Researcher: The target is a (2Fe-2S) ferredoxin domain-containing protein from Lentisphaeria.

Target sequence: MKHTIVICMGSSCFARGNKRNLKIIEEYLAGHRIDCTLTGRGCVGKCRTGPNLSIDGENFERVDSESLIDLLEAKLKER

Starting antibody Fv: VH: QITLKESGPTLVKPTQTLTLTCTFSGFSLDDIDAVLSWIRQPPGKALEWLASIKDGVLQIYNPSLKSRLTVTKDTSKNQVVLTMTNMDPVDTATYYCAREKDRVFLYWGQGTLVTVSS VL: DIQMTQSPSSLSTSVGDRVTITCRASQDIQDDLAWYQQKPGKAPKLLIYDASTLHSGVASRFSGSGSGTDFTFTISSLQPEDVATYFCQQHYSLNRTFGQGTKLEIK

Structure prediction before any mutation:
Amino acid sequence: MKHTIVICMGSSCFARGNKRNLKIIEEYLAGHRIDCTLTGRGCVGKCRTGPNLSIDGENFERVDSESLIDLLEAKLKER
Amino acid sequence: QITLKESGPTLVKPTQTLTLTCTFSGFSLDDIDAVLSWIRQPPGKALEWLASIKDGVLQIYNPSLKSRLTVTKDTSKNQVVLTMTNMDPVDTATYYCAREKDRVFLYWGQGTLVTVSS
Amino acid sequence: DIQMTQSPSSLSTSVGDRVTITCRASQDIQDDLAWYQQKPGKAPKLLIYDASTLHSGVASRFSGSGSGTDFTFTISSLQPEDVATYFCQQHYSLNRTFGQGTKLEIK
Repeated sequence: MKHTIVICMGSSCFARGNKRNLKIIEEYLAGHRIDCTLTGRGCVGKCRTGPNLSIDGENFERVDSESLIDLLEAKLKER
Repeated sequence: QITLKESGPTLVKPTQTLTLTCTFSGFSLDDIDAVLSWIRQPPGKALEWLASIKDGVLQIYNPSLKSRLTVTKDTSKNQVVLTMTNMDPVDTATYYCAREKDRVFLYWGQGTLVTVSS
Repeated sequence: DIQMTQSPSSLSTSVGDRVTITCRASQDIQDDLAWYQQKPGKAPKLLIYDASTLHSGVASRFSGSGSGTDFTFTISSLQPEDVATYFCQQHYSLNRTFGQGTKLEIK
């Protein structure tokens, strides 16, 4: 298992766009055949900075759908 | 025609590791949108989702149980394996594998009862 | 996690009666709710998804309605073969969760 993504599933993060982001992440991982563990968690005092997610332990805030693909390319693309 | 069947031990002692195998047919985990999931049901209680494997590469775990669970694909067989560590009597349940779509469980195996006792 | 609460926990009615079971989500799940039927000793069977869409091959006496947090499952005219436990399940979040079930019996 190469990568781990944690996505905030709290209602505030979902209202701010993580529901759409989740679909994009799942499609990206499947389309690129990226071995990944994906975990949902509640908001832990970070609702104001949503949508929140982490990739391989690195946290990202205010992730919108347009920037998400670039983020996935930067963090998950093999070199 | 999609079929799923769970196999593994029916009796496990506390602290042991449970290993269950789901043998399936009628789809491939390498197919786009192929999702296989593990769900358990303690006797007389609610169903609890444990883990899913999507497209053969994405593992998704119930966060309350994540530290105890591993789901893997057996690449040489149409099989998925669930491993659950440190079993306890409260883990006594019927364990199901299921094919899901959009997080809805469409096709279920018959289930296998796992009893955890001394 | 999104908690799903069903009501009632059990129900006993007569053949031909209208049956209503409710499911409440702890947060807005839009219409992402499924209903399952489980007969004793058997695996669950999907009846309804997206709150109101009947799964293929499911009898038309079964229906579902609701959105947001409050959902209703209805059997328009109870048949003897409908004796089972019924579960709701949200498919909105990554962390799938189920209601505790409603046991339906014939008087």

Modeller: The structures and binding changes discussed here are all computed predictions, not laboratory measurements.

Researcher: Numbering each chain sequentially, with H: and L: for the antibody's heavy and light chains and no prefix for the target, what do H:Asp30Asn and H:Tyr61His do?

Modeller: They are predicted to destabilize the complex. H:Asp30 forms a salt bridge with Arg33, and H:Tyr61 rests against Thr37. The variant cannot be placed reliably, so the lost charge and the smaller ring are only possible causes.

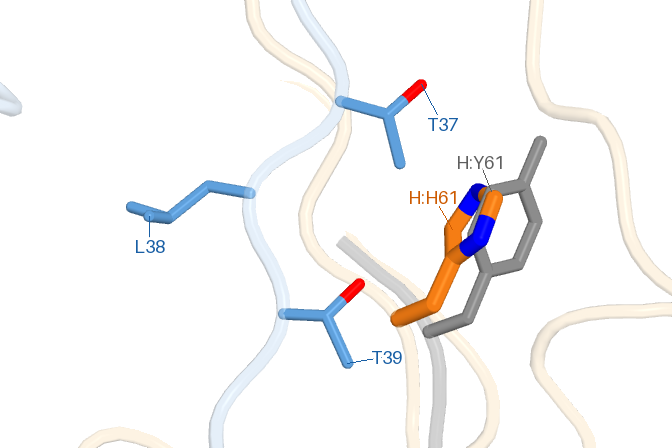
H:Tyr61His near Thr37, Leu38 and Thr39, with the old side chain gray, the new one orange and target residues blue. These views use one predicted model apiece and draw its polar contacts as dashes; the description keeps to bonds found in a majority of the models.

Researcher: What about L:Gln30Met with L:Leu94Ile?

Modeller: This step is also predicted to destabilize the complex, and its geometry is uncertain. Methionine cannot reproduce the hydrogen bond from L:Gln30 to Lys19. L:Leu94 nestles among Met9, Leu22, Leu38 and Thr39, where isoleucine's earlier branch may fit poorly.

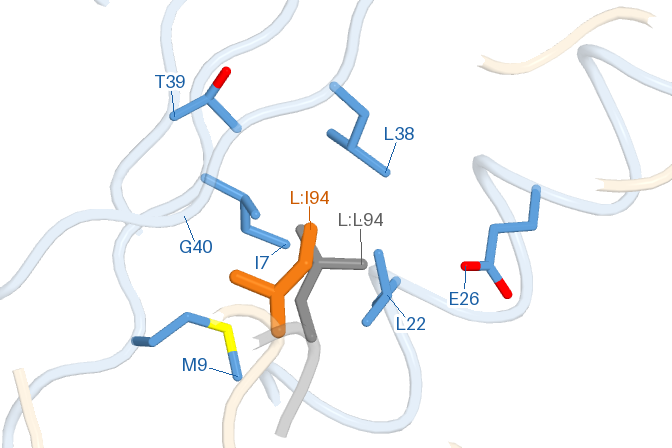
L:Leu94Ile among Met9, Leu22, Leu38 and Thr39.

Researcher: And L:Tyr92Asn alone?

Modeller: Destabilization is predicted. In the third light-chain loop, L:Tyr92 lies against the helical residues Phe14 and Lys19. No dependable arrangement emerges for asparagine, which is probably too small to cover that surface.

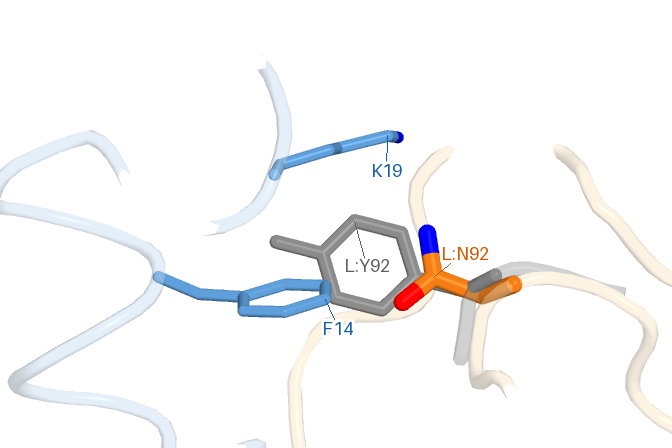
L:Tyr92Asn beside Phe14 and Lys19.

Researcher: How do H:Leu58Gly and H:Gln59Phe fare?

Modeller: The pair is predicted to destabilize the complex. In the second heavy-chain loop, H:Leu58 touches Leu29, Cys36 and Leu38. H:Gln59 hydrogen-bonds to Asp35 and Thr37, while its backbone pairs with the target strand at Cys36 and Leu38. The new contacts are unresolved, but glycine plausibly removes packing and loosens the loop, and phenylalanine lacks the polar group.

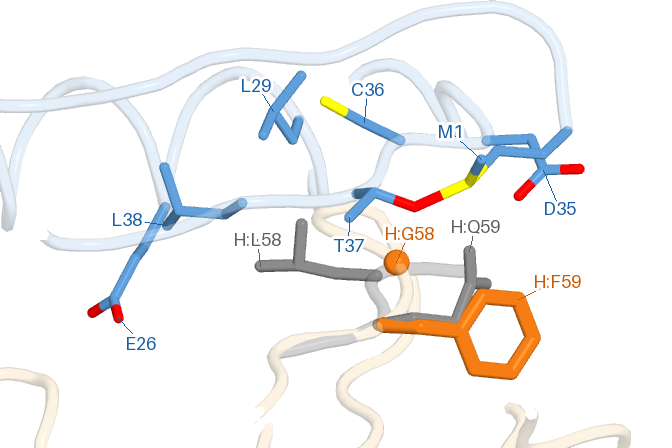
H:Leu58Gly and H:Gln59Phe laid onto the earlier pose, near Leu29 and Asp35 through Leu38.

Researcher: What follows from L:Gln30Glu and L:Ser93Met?

Modeller: Predicted stability is essentially unchanged, so the start remains the current lead. Glutamate turns the hydrogen bond with Lys19 into a salt bridge, and methionine presses against Met9 and Phe14, which serine only grazes. These contacts do not explain the lack of gain.

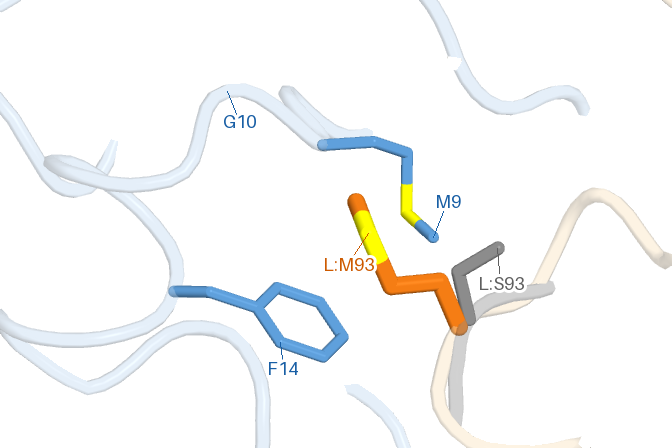
L:Ser93Met near Met9, Gly10 and Phe14.

Researcher: And L:Gln27His with L:Asn95His?

Modeller: The prediction is a destabilized complex. L:Gln27 leans on Ser11, and L:Asn95 hydrogen-bonds to the Gly40 backbone. Histidine rings may not match the reach and geometry of these amides, though the variant's placement is too uncertain to tell.

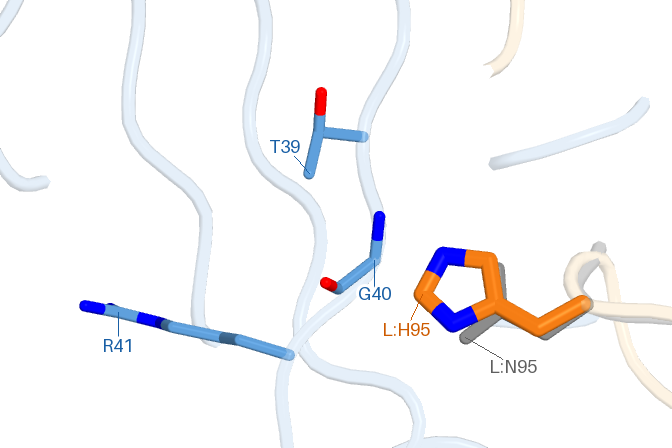
L:Asn95His near Thr39, Gly40 and Arg41.

Researcher: What happens with H:Val57Tyr and L:Leu94Met?

Modeller: Together they are predicted to destabilize the complex. H:Val57 contacts Arg33 and Ile34 and pairs its backbone with Cys36. Tyrosine adds bulk there, while flexible methionine may fill the hydrophobic site of L:Leu94 less snugly. Neither can be singled out, and no trustworthy structure emerges.

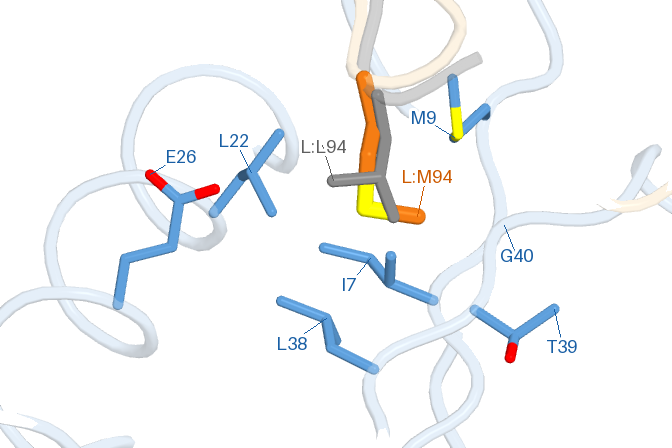
L:Leu94Met among Met9, Leu22, Leu38 and Thr39.

Researcher: How about L:Tyr92Phe with L:Ser93Thr?

Modeller: This step is expected to destabilize the complex. Phenylalanine removes the hydroxyl from the ring that meets Phe14 and Lys19, and threonine adds a methyl where serine brushes Met9 and Phe14. With no clear binding mode, the cause stays open.

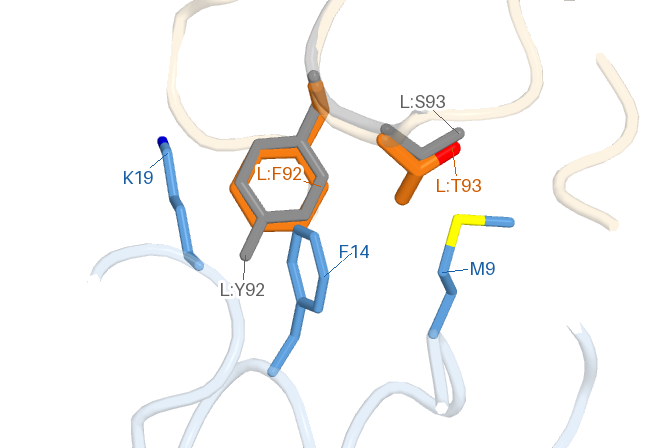
L:Tyr92Phe and L:Ser93Thr beside Met9, Phe14 and Lys19.

Researcher: And L:Gln30Glu with L:Ser93Thr?

Modeller: These replacements are predicted to stabilize the complex, and both enter the current lead. L:Glu30 makes a salt bridge with Lys19 in place of a hydrogen bond, and L:Thr93 settles against Met9 and Phe14 more fully than serine. The earlier glutamate and methionine pairing gives no gain, so compact threonine seems the better fit alongside L:Glu30. Neither replacement is assessed alone.

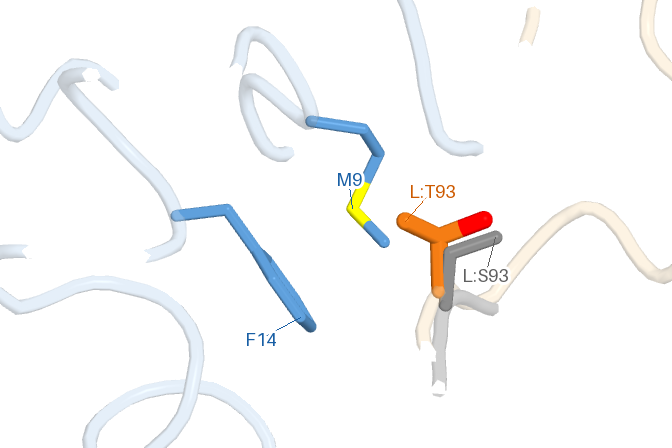
L:Ser93Thr beside Met9 and Phe14.

Researcher: On that lead, what do H:Leu58Val and H:Gln59Lys do?

Modeller: They are predicted to stabilize the complex, and both carry forward. Valine keeps leucine's contact with Leu29 but not with Cys36 or Leu38. H:Gln59, which here hydrogen-bonds to Lys2 and Asp35, gives way to a lysine that forms a salt bridge with Asp35 and preserves the backbone pairing. Elsewhere, H:Asp55 loses its backbone hydrogen bond to Arg33. The new charge pair may outweigh these losses, but the two effects cannot be separated.

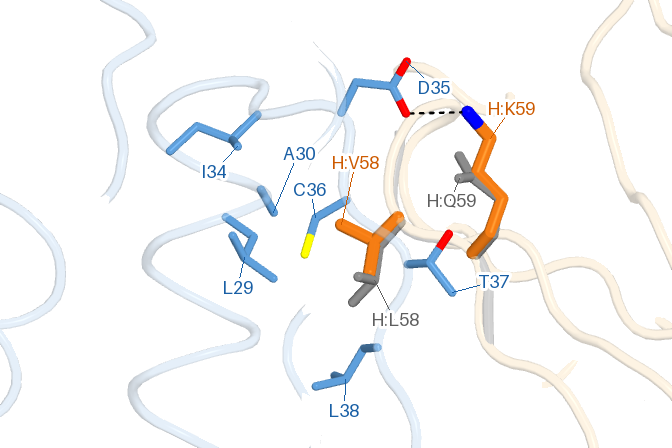
H:Leu58Val and H:Gln59Lys near Leu29, Asp35, Cys36 and Leu38.

Researcher: What does H:Ile32Pro do?

Modeller: It leaves predicted stability about the same and is not kept. Neither residue makes a lasting target contact from this spot in the first heavy-chain loop, which probably explains the indifference.

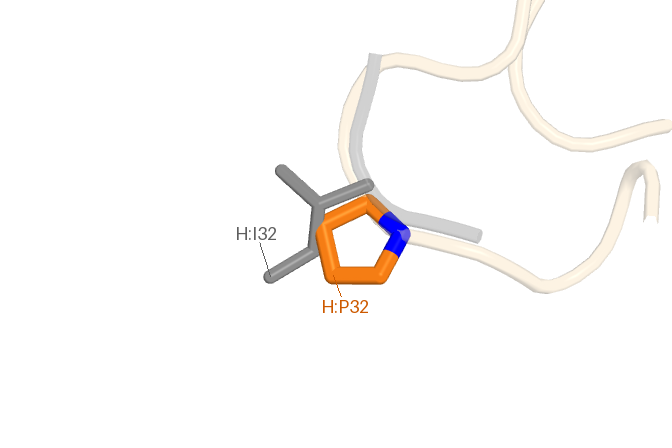
H:Ile32Pro, with no target residue close enough to draw.

Researcher: And L:Asp32Pro with L:Leu94Tyr?

Modeller: This pair is predicted to destabilize the complex severely. Proline removes the charge that pairs L:Asp32 with Lys19 and may distort the loop. Tyrosine may be too large for leucine's place among Met9, Leu22, Leu38 and Thr39. Both are inferences, since the variant finds no convincing position on the target.

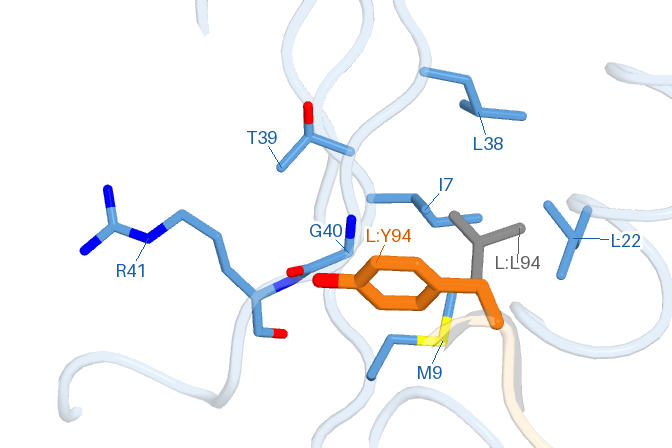
L:Leu94Tyr laid onto the earlier pose, among Met9, Leu22, Leu38 and Thr39.

Researcher: What comes of L:Tyr92Phe and L:Asn95Asp?

Modeller: Predicted destabilization. Phenylalanine still covers Phe14 and Lys19, while aspartate touches Met9 and gives up asparagine's hydrogen bond to the Gly40 backbone. Aspartate's side chain cannot donate a hydrogen bond, which may matter, but L:Tyr92Phe now appears in two unfavorable pairs and could also contribute.

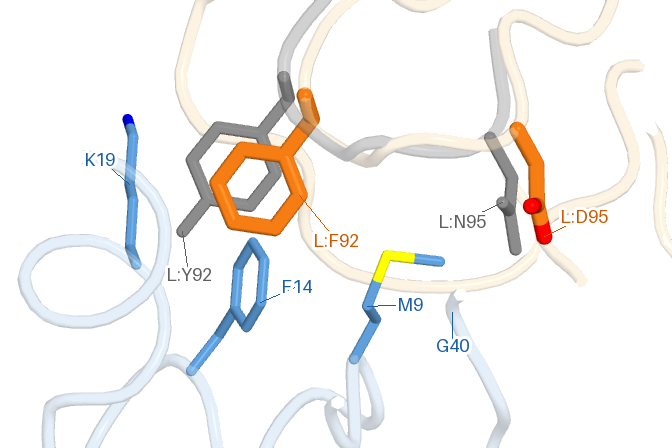
L:Tyr92Phe and L:Asn95Asp near Met9, Phe14, Lys19 and Gly40.

Researcher: How does H:Val58Ile fare?

Modeller: It is predicted to stabilize the complex and joins the current lead. Valine reaches only Leu29, whereas isoleucine also meets Glu26 and Leu38, spanning helix and strand. The extra carbon probably fills that space better, and the gain comes even though H:Arg103 loses its salt bridge with Glu26.

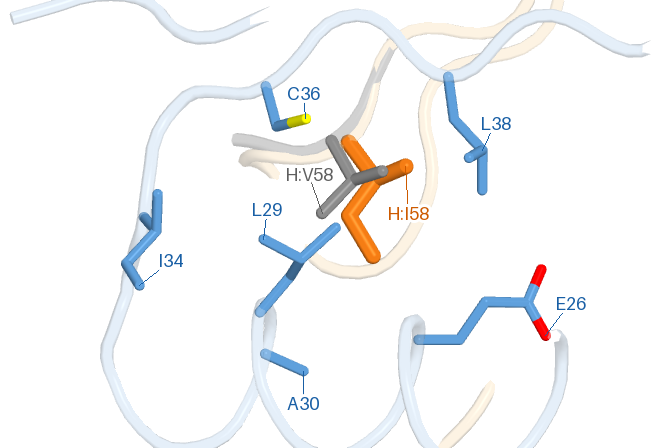
H:Val58Ile among Glu26, Leu29 and Leu38.

Researcher: What about H:Val57Tyr with L:Tyr92Glu?

Modeller: The combination is predicted to destabilize the complex. H:Tyr57 keeps valine's contacts with Arg33 and Cys36. L:Glu92 still touches Phe14 and Lys19 and adds a salt bridge to the latter. H:Arg103 also regains Glu26, and L:Asn95 reaches Met9. The contacts do not account for the result, though Lys19 already has two acidic partners and may gain little from another.

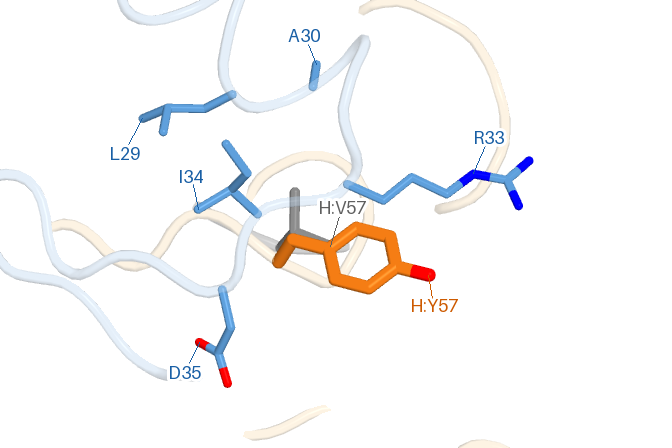
H:Val57Tyr near Arg33, Ile34 and Asp35.

Researcher: And H:Ile32Pro on the current lead?

Modeller: Again the predicted effect is neutral, so isoleucine stays. Neither side chain engages the target consistently.

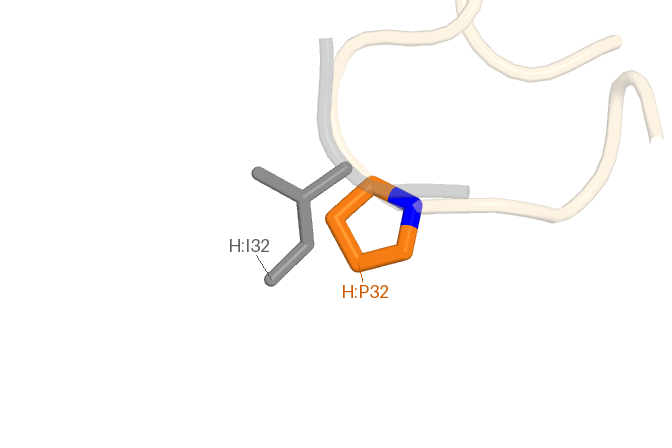
H:Ile32Pro, with no target residue within drawing range.

Researcher: What do H:Val57Trp and L:Thr93Leu do?

Modeller: They are predicted to destabilize the complex. Tryptophan retains the Arg33 and Cys36 contacts and adds Asp35, and leucine meets Met9 and Phe14 as threonine does. However, L:Gln27 loses touch with Ser11. The larger side chains may shift the fit, but either could be responsible.

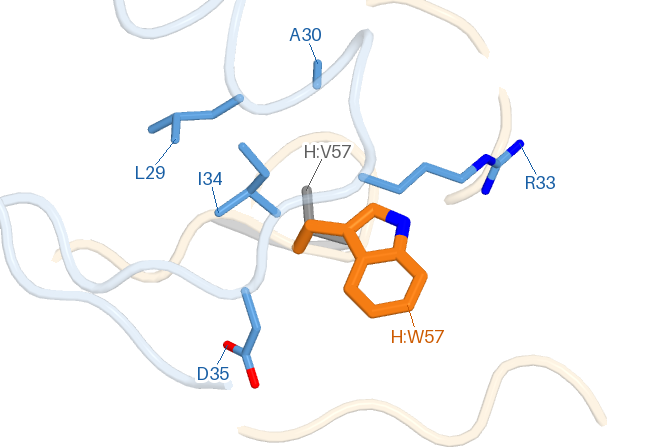
H:Val57Trp near Arg33, Ile34 and Asp35.

Researcher: Which design ranks highest overall?

Modeller: The one carrying H:Leu58Ile, H:Gln59Lys, L:Gln30Glu and L:Ser93Thr relative to the start. Together these are predicted to stabilize the complex greatly, with moderate confidence in the modelled interface.

Its sequence: VH: QITLKESGPTLVKPTQTLTLTCTFSGFSLDDIDAVLSWIRQPPGKALEWLASIKDGVIKIYNPSLKSRLTVTKDTSKNQVVLTMTNMDPVDTATYYCAREKDRVFLYWGQGTLVTVSS VL: DIQMTQSPSSLSTSVGDRVTITCRASQDIEDDLAWYQQKPGKAPKLLIYDASTLHSGVASRFSGSGSGTDFTFTISSLQPEDVATYFCQQHYTLNRTFGQGTKLEIK

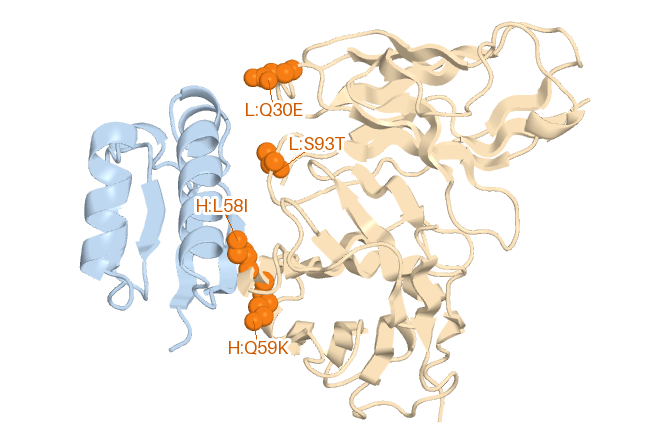
The whole final complex, with the target pale blue, the antibody pale orange and side chains that differ from the start as orange spheres.

Researcher: What does this target want from a binder?

Modeller: The predictions favor a heavy-chain loop that pairs its backbone with Cys36 and Leu38, carrying compact H:Val57, hydrophobic H:Ile58 between helix and strand, and positive H:Lys59 facing Asp35. In the light chain, they favor acidic L:Glu30 and L:Asp32 around Lys19, aromatic L:Tyr92 against Phe14, small L:Thr93 beside Met9, L:Leu94 in the hydrophobic patch, and the L:Asn95 amide at the Gly40 backbone.

They argue directly against asparagine in place of L:Tyr92. From paired replacements, and so less certainly, they also disfavor large rings at H:Val57, glycine and phenylalanine in the strand-pairing segment, removing the charge of H:Asp30 or L:Asp32, and changing L:Tyr92, L:Leu94 or L:Asn95. Fit appears to matter more than added contacts.